Client: My target is the RNA polymerase sigma-70 region 2 domain-containing protein from Actinomycetes, possibly just one domain of it, and my binder is a nanobody.

Target: MRGKDPGRLSARSNPTLKDRPMLMALAFRMVGSTHDAEDVVQETYARWYAMSPSARAGIKSATAWLVRVAGRICLDHLGSARVRREKYTGEWLP

Starting nanobody: QVQLVESGGGLVQAGGSLRLSCAASGRTSSLGAMGWFRQAPGKEREFVAAIRLSGGETYYADSVKGRFTISRDNAKNTVYLQMNSLKPEDTAVYYCAASLSSRLPVSGPSTYAYWGQGTQVTVSS

Modelled complex:
């Protein structure tokens, strides 16, 4: 009977937070920067906890969901050539 | 932990102007960026504009450059989208979004953990 324990909110007690080191390793491998990897992981968990309780309850594996979301953020990071200001390319459009 | 509330949507004639507002509440001190996306019926959600909250740098989709301006109220966690020279193609639900990151790309919806409920903008010809 999980989820009925009323008072354990520490990082070690939260099942999804136990995945953080693996997510960091995945994100670092994809984006190559510790700072960017930290942002990926931070945003991944923010999205998890921003979901409604009913949406979270519908997810079969929290770990699989976290990996998929972190990967998607990494891919968007790697493929982001659309916004020239972010890249500081030196070319300025009117 | 962060709630976003859009306002300012409505019906406007082509060539007109509208200003959208997005008020952020909750744990807003950790936000790194805020932006606007839009979605027309049957289409994918697309990036419109974003602003970095620490440095104020702004970003625009090509389709709105020169017509739309994103800005923020320094005293509040509120961002605005001033939309000028509106076209029927601008008709969509406009969503405010916020990210904790000050460095991840702003044009991808995947980088935004927090989303508003959307406000309708309808531009009649």
């Amino acid at each position: 009977m999980r989820g009925k324990d009323p008072g354990r909110l520490s990082a070690r007690s939260n099942p999804t937070l136990k995945d953080r080191p693996m997510l960091m390793a995945l994100a670092f491998r994809m984006v190559g920067s510790t700072h960017d990897a930290e942002d990926v992981v931070q945003e991944t968990y923010a999205r998890w906890y921003a979901m409604s309780p009913s949406a979270r309850a519908g997810i079969k594996s929290a770990t699989a969901w976290l990996v998929r979301v972190a990967g998607r953020i990494c891919l968007d990071h790697l493929g982001s050539a659309r916004v020239r200001r972010e890249k500081y390319t030196g070319e300025w459009l009117p | 932990q962060v709630q976003l509330v859009e306002s300012g949507g409505g019906l406007v004639q082509a060539g007109g102007s509208l200003r959208l507002s997005c008020a952020a509440s909750g744990r807003t001190s950790s936000l790194g960026a805020m932006g606007w996306f839009r979605q027309a019926p049957g289409k994918e959600r697309e990036f419109v504009a974003a602003i970095r909250l620490s440095g104020g740098e702004t970003y625009y989709a090509d389709s709105v450059k020169g017509r739309f301006t994103i800005s923020r109220d320094n005293a509040k966690n509120t961002v605005y989208l001033q939309m000028n020279s509106l076209k029927p193609e601008d008709t969509a639900v406009y969503y405010c979004a916020a990210s904790l990151s000050s460095r991840l790309p702003v044009s991808g919806p995947s980088t935004y953990a927090y989303w508003g409920q959307g406000t309708q903008v309808t531009v009649s010809s």

What is the site like?

Consultant: It is helical. One target stretch carries H35, the acidic D36, D39 and E43, and R47; another carries R72, I73, D76, H77 and S80. The nanobody meets them mainly through its CDR3 loop, and numbering runs sequentially along each chain. None of these binders has been made or tested, so all structures and binding effects are predictions. Each mutant is compared with the template, the best design so far.

Client: Suppose the binder gets E to D at position 57 and V to D at 106. Is that an upgrade?

Consultant: No, a large predicted downgrade. E57, in CDR2, has no steady contact, and V106, in CDR3, only grazes target E86. An aspartate there might repel that glutamate, but the mutant has no reliable pose to check.

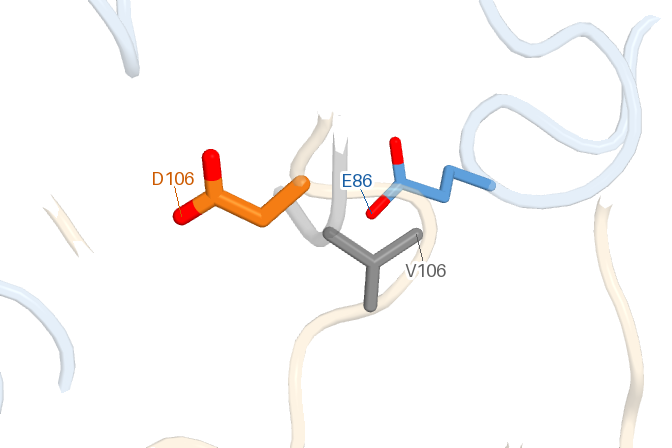
V to D at 106 near target E86, overlaid on the template's pose, with the old side chain gray, the new orange and target residues blue. The close-ups each come from a single predicted structure, whose polar contacts are dashed; the description keeps to bonds found in a majority of the models.

Client: Would E to R at 57, L to K at 104 and Y to N at 112 make it better?

Consultant: Probably not; it looks worse, with no dependable placement. In CDR3, Y112 only brushes the target, while L104 rests against target D39, V40 and H77. Lysine may fit that partly greasy spot poorly, though the changes cannot be separated.

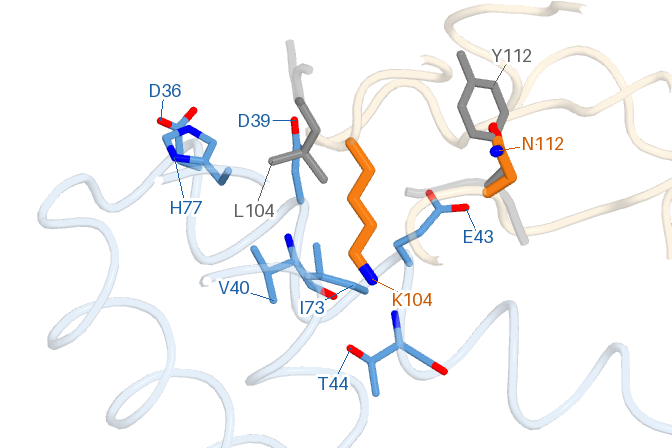
L to K at 104 and Y to N at 112, overlaid on the template's pose near target D39, V40, E43 and H77.

Client: Describe the binding consequence of S to A at 101.

Consultant: Decline, as predicted. S101, in CDR3, hydrogen-bonds to target D39. Alanine lacks the hydroxyl, which may be why the model cannot place this mutant with confidence.

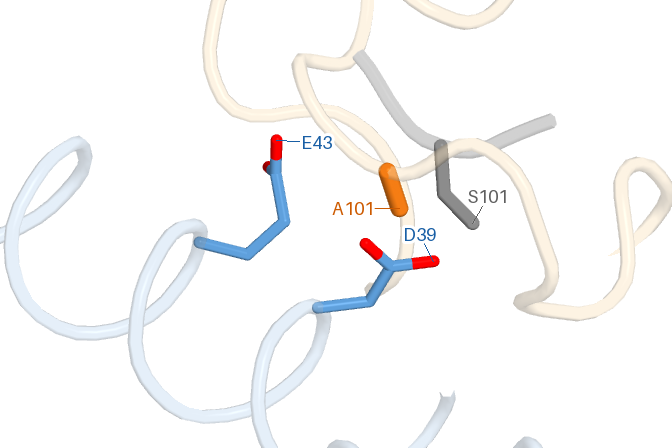
S to A at 101, with target D39 and E43.

Client: What does S to R at 101 do to the interaction?

Consultant: It loosens it greatly in the model, leaving no trustworthy pose. A positive charge sounds suited to target D39, but serine already sits against that residue, so arginine may lack room.

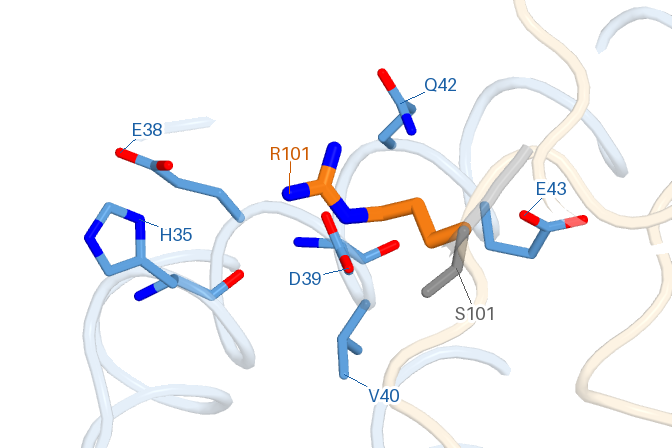
S to R at 101, overlaid on the template's pose near target D39, Q42 and E43.

Client: Is S to P at 99 an upgrade?

Consultant: No, a steep predicted downgrade, without a settled pose. S99, early in CDR3, hydrogen-bonds to target E43. Proline cannot donate that bond and may also distort the loop.

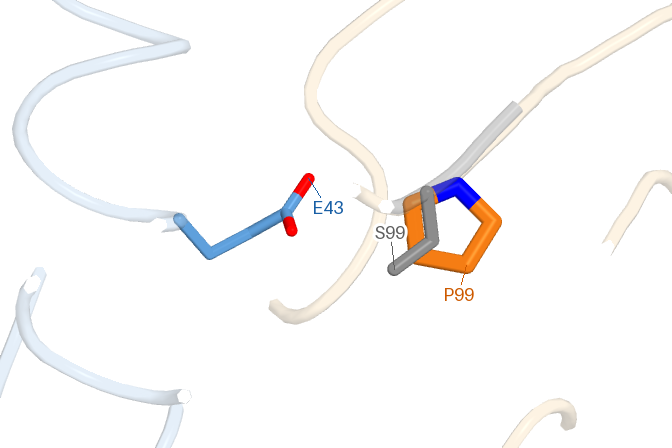
S to P at 99, overlaid on the template's pose beside target E43.

Client: Would Y to H at 59, V to R at 106 and S to I at 110 improve it?

Consultant: Probably not; it looks far worse, and its placement is uncertain. Y59, in CDR2, leans on target E86, which V106 grazes. S110, in CDR3, touches target I73 and hydrogen-bonds to D76 and, through backbone, R47. Isoleucine has no hydroxyl, but any of the three could be responsible.

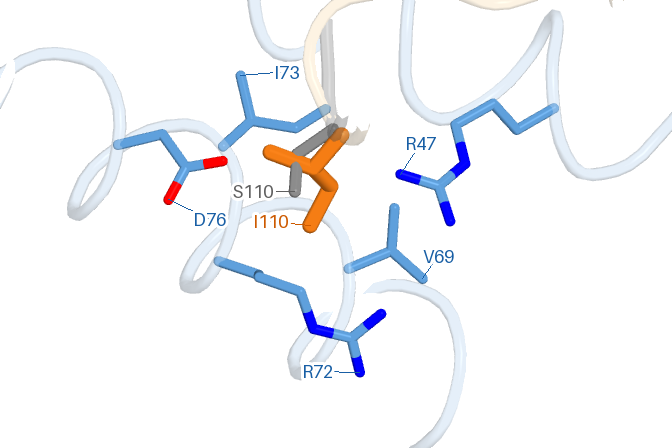
S to I at 110, overlaid on the template's pose among target R47, I73 and D76.

Client: A verdict on T to D at 58, V to N at 106 and S to Q at 110?

Consultant: Decline, and a large one by prediction. T58, in CDR2, has no steady contact and V106 hardly any, so suspicion falls on disturbing S110 beside target D76. Without a credible pose, that remains an inference.

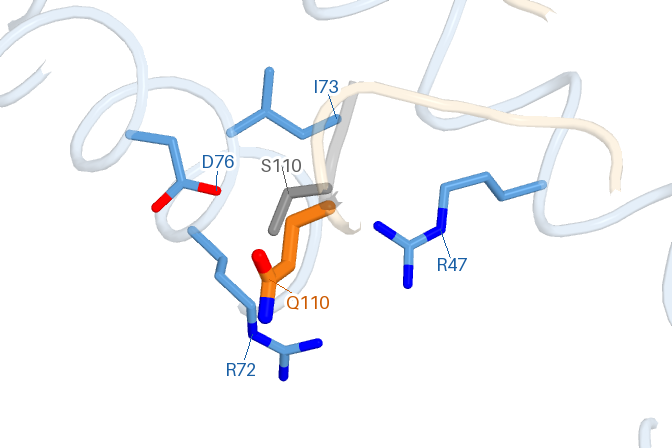
S to Q at 110, overlaid on the template's pose among target R47, I73 and D76.

Client: What do L to Q at 100 and S to A at 101 do to the interaction?

Consultant: They are predicted to loosen it, and no clear pose emerges. L100, in CDR3, lies against target Q42 and E43. Alanine at 101 already hurts this template alone, so glutamine's own effect is unknown.

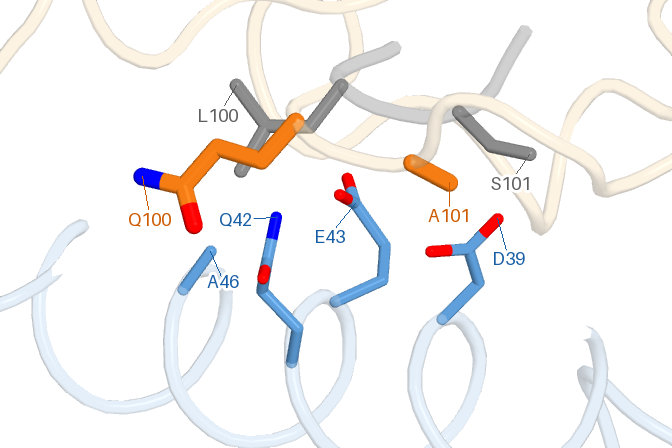
L to Q at 100 and S to A at 101, with target D39, Q42, E43 and A46.

Client: Suppose I swap in Y to G at 59 and S to W at 101. An upgrade?

Consultant: No, a major computed downgrade, with no reliable placement. Glycine removes the ring resting on target E86, and tryptophan puts bulk where serine bonds to target D39. Either could matter.

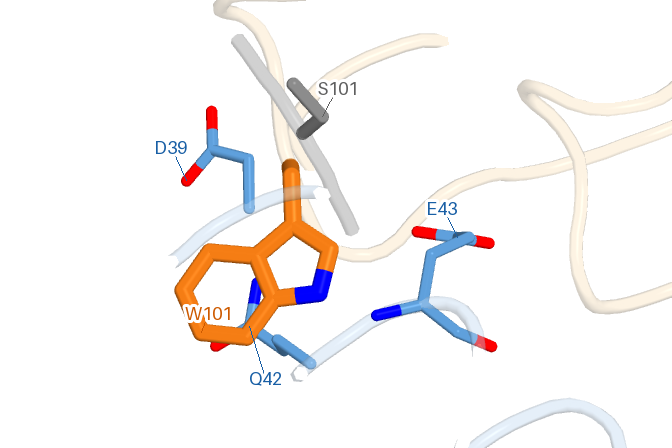
S to W at 101, overlaid on the template's pose near target D39, Q42 and E43.

Client: Would S to R at 102 and A to T at 113 make the binder better?

Consultant: Probably, yes; it looks far better and becomes the template. Both sit in CDR3. Position 102 only skims target D39, before and after. T113 keeps alanine's packing against target A46 and R47, and hydrogen-bonds to both the side chain and backbone of E43. The pose shifts: binder Y112 gains a backbone bond to target R47, while binder Y114 leaves target A50. Threonine's hydroxyl is a plausible cause, but neither change is isolated.

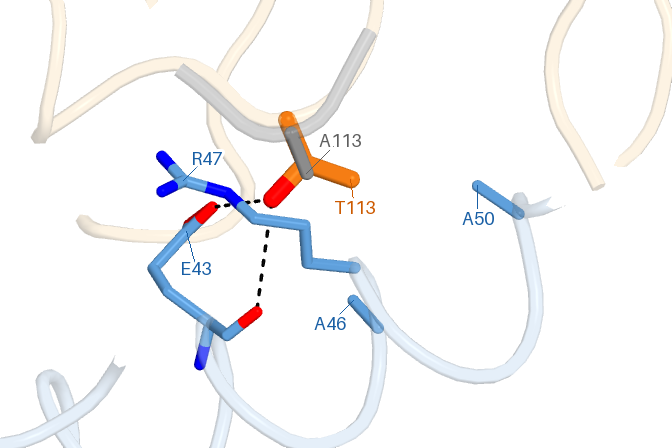
A to T at 113, with target E43, A46, R47 and A50.

Client: What about S to H at 101, P to F at 105 and T to R at 111?

Consultant: Decline, a severe one in the model. S101 now bonds to target D39 and, through backbone, E43. Further along CDR3, P105 rests on target H77 and S80, and T111 grazes E43. Three larger side chains may crowd the loop, though no dependable pose shows it.

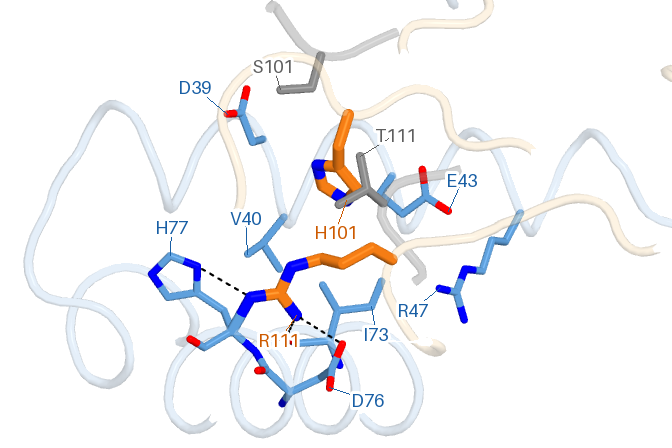
S to H at 101 and T to R at 111, with target D39, E43, R47 and D76.

Client: What do S to Y at 99, T to R at 111 and T to Y at 113 do to the interaction?

Consultant: They loosen it sharply, by prediction, and the pose is unresolved. S99 and T113 both hydrogen-bond to target E43. Tyrosine keeps a hydroxyl but holds it much farther out, probably beyond where it is useful. Arginine's share is unknown.

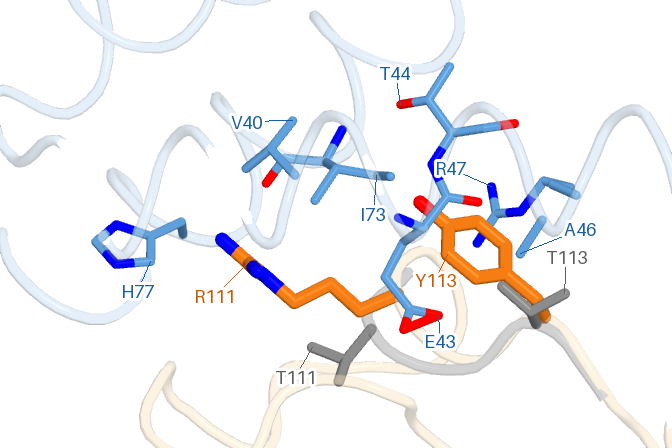
T to Y at 113 and T to R at 111, overlaid on the template's pose near target E43, A46 and R47.

Client: Are R to K at 103, P to L at 109 and T to N at 111 an upgrade?

Consultant: No, a large predicted downgrade, lacking a convincing pose. In CDR3, P109 and T111 make only glancing contact, but R103 forms a salt bridge with target D39 and hydrogen-bonds to the backbone of H35. Lysine keeps the charge without arginine's flat, multi-donor tip. Losing proline could also relax the loop's shape.

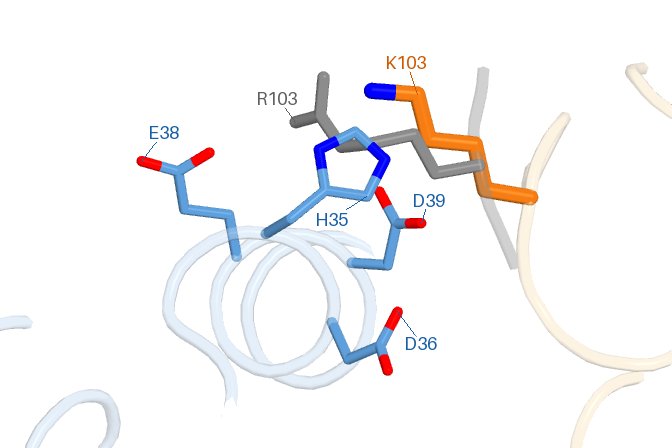
R to K at 103, with target H35, D36 and D39.

Client: Would S to A at 101 make this template better?

Consultant: Probably not; it looks about unchanged, so the template stays. A101 loses the hydrogen bond to target D39 but still touches it and keeps the backbone bond to E43. As the pose shifts, binder R102 gains a backbone bond to D39 and L100 reaches target A46, while binder S110 leaves target I73 and Y112 loses its bond to R47. Gains and losses seem to cancel.

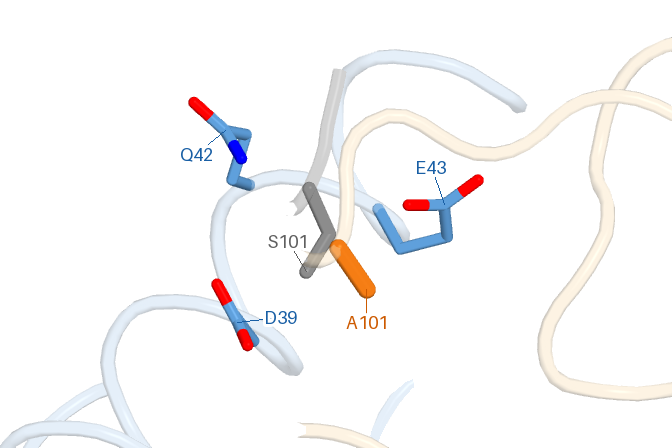
S to A at 101, with target D39, Q42 and E43.

Client: A verdict on L to I at 100, R to Y at 103 and S to R at 110?

Consultant: Decline, predicted to be large, with no firm placement. These disturb L100 on target Q42 and E43, R103's salt bridge with D39, and S110's bond to D76. With all three altered, I cannot assign the blame.

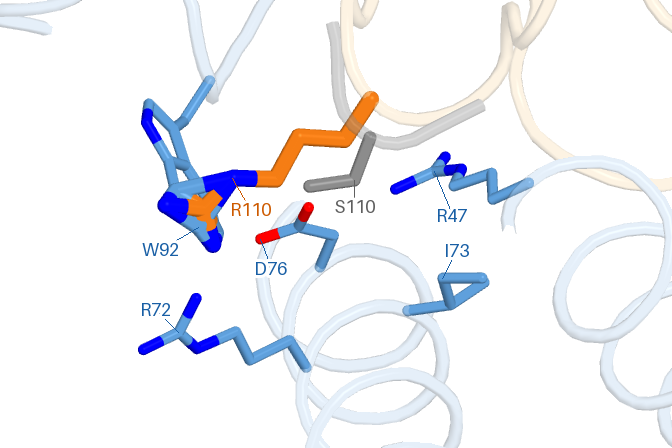
S to R at 110, with target R47, R72, I73 and D76.

Client: Say what S to W at 110 does to the interaction.

Consultant: It tightens it in the model, and this becomes the template. Serine's side-chain bond to target D76 goes, but W110 has backbone bonds to R47 and D76 and spreads across R47, V69, R72, I73 and D76. The broad ring probably suits those hydrophobic residues and arginine stems. Binder L104 also reaches target D36, and binder S107 hydrogen-bonds to target S80.

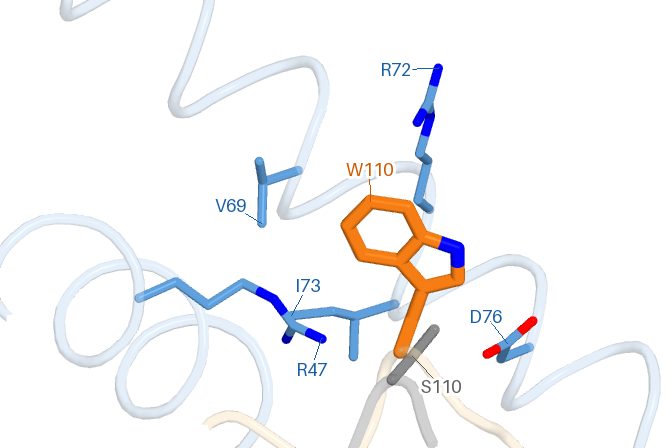
S to W at 110, with target R47, V69, R72, I73 and D76.

Client: Suppose I try R to Y at 103 alone. An upgrade?

Consultant: No, a heavy predicted downgrade, without a reliable pose. Tyrosine cannot form arginine's salt bridge with target D39 and may fit poorly against H35. This change stands alone, so the position itself appears sensitive.

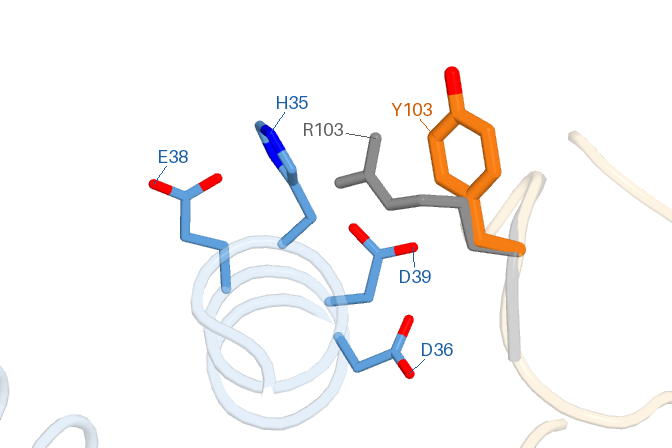
R to Y at 103, overlaid on the template's pose near target H35, D36 and D39.

Client: Would S to A at 101 help with tryptophan in place?

Consultant: Probably not; it looks worse. The side-chain bond to target D39 goes again. Binder R102 and R103 gain backbone bonds to D39, but R103 loses its salt bridge and its bond to target H35, and L100 stops packing against target E43. Here the trade appears unfavorable.

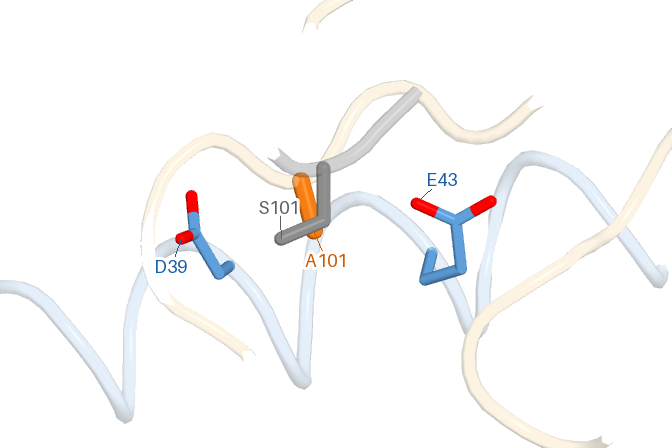
S to A at 101, with target D39 and E43.

Client: And a verdict on S to A at 101, P to A at 105 and W to S at 110?

Consultant: Improvement, by prediction, and it becomes the template. A105 keeps proline's contact with target H77 and S80 and adds a backbone bond to H77; unlike proline, alanine has an amide hydrogen to offer. S110 gives up packing on target R47 and V69 but regains its side-chain bond to D76. A101 again loses its bond to target D39, as binder R102 and R103 gain backbone bonds there. R103 loses its salt bridge and H35 bond, and T113 its bond to target E43's backbone, while L100 reaches A46. Position 105 is a tempting explanation, but only the combination can take credit.

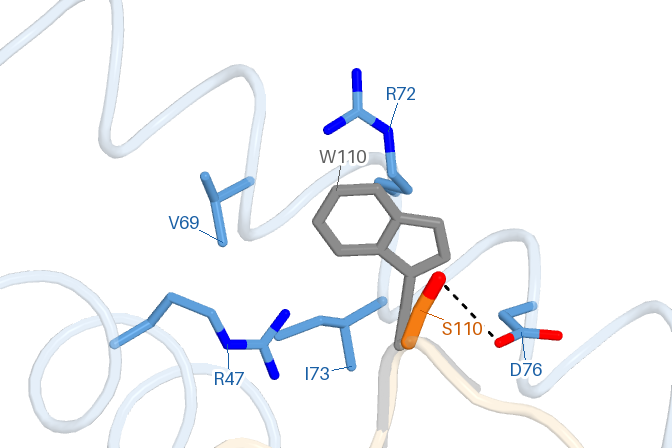
W to S at 110, with target R47, V69, R72, I73 and D76.

Client: Which design comes out best overall?

Consultant: That last one, with a confidently modelled interface and far better predicted binding than the start. It carries S to A at 101, S to R at 102, P to A at 105 and A to T at 113.

Final nanobody: QVQLVESGGGLVQAGGSLRLSCAASGRTSSLGAMGWFRQAPGKEREFVAAIRLSGGETYYADSVKGRFTISRDNAKNTVYLQMNSLKPEDTAVYYCAASLARRLAVSGPSTYTYWGQGTQVTVSS

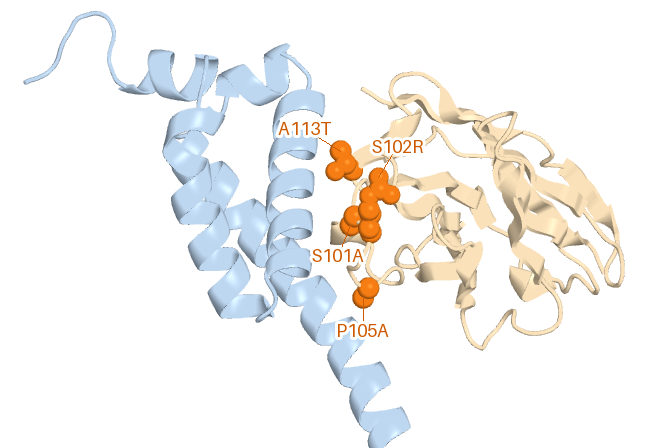
The final complex, with the target pale blue, the binder pale orange and side chains differing from the start as orange spheres.

Client: So what does this target want from a binder?

Consultant: The predictions favor a CDR3 lying closely along the helices, with many backbone hydrogen bonds. Target E43 takes small hydroxyl side chains at binder positions 99 and 113, while target D39 meets the backbone of 101 to 103. Leucines at 100 and 104 supply packing, against target Q42 and A46 and around V40 respectively. Alanine at 105 and serine at 107 serve target H77 and S80.

Arginine is favored at 103, against target H35, even though its salt bridge is absent at the end. Position 101 favors something small, with serine or alanine depending on the rest of the loop. At 110, serine can bond to target D76, or tryptophan can cover the patch around I73.

The models argue against proline at 99, bulk at 101 and tyrosine at 103, and against assuming that a change behaves alike in every template.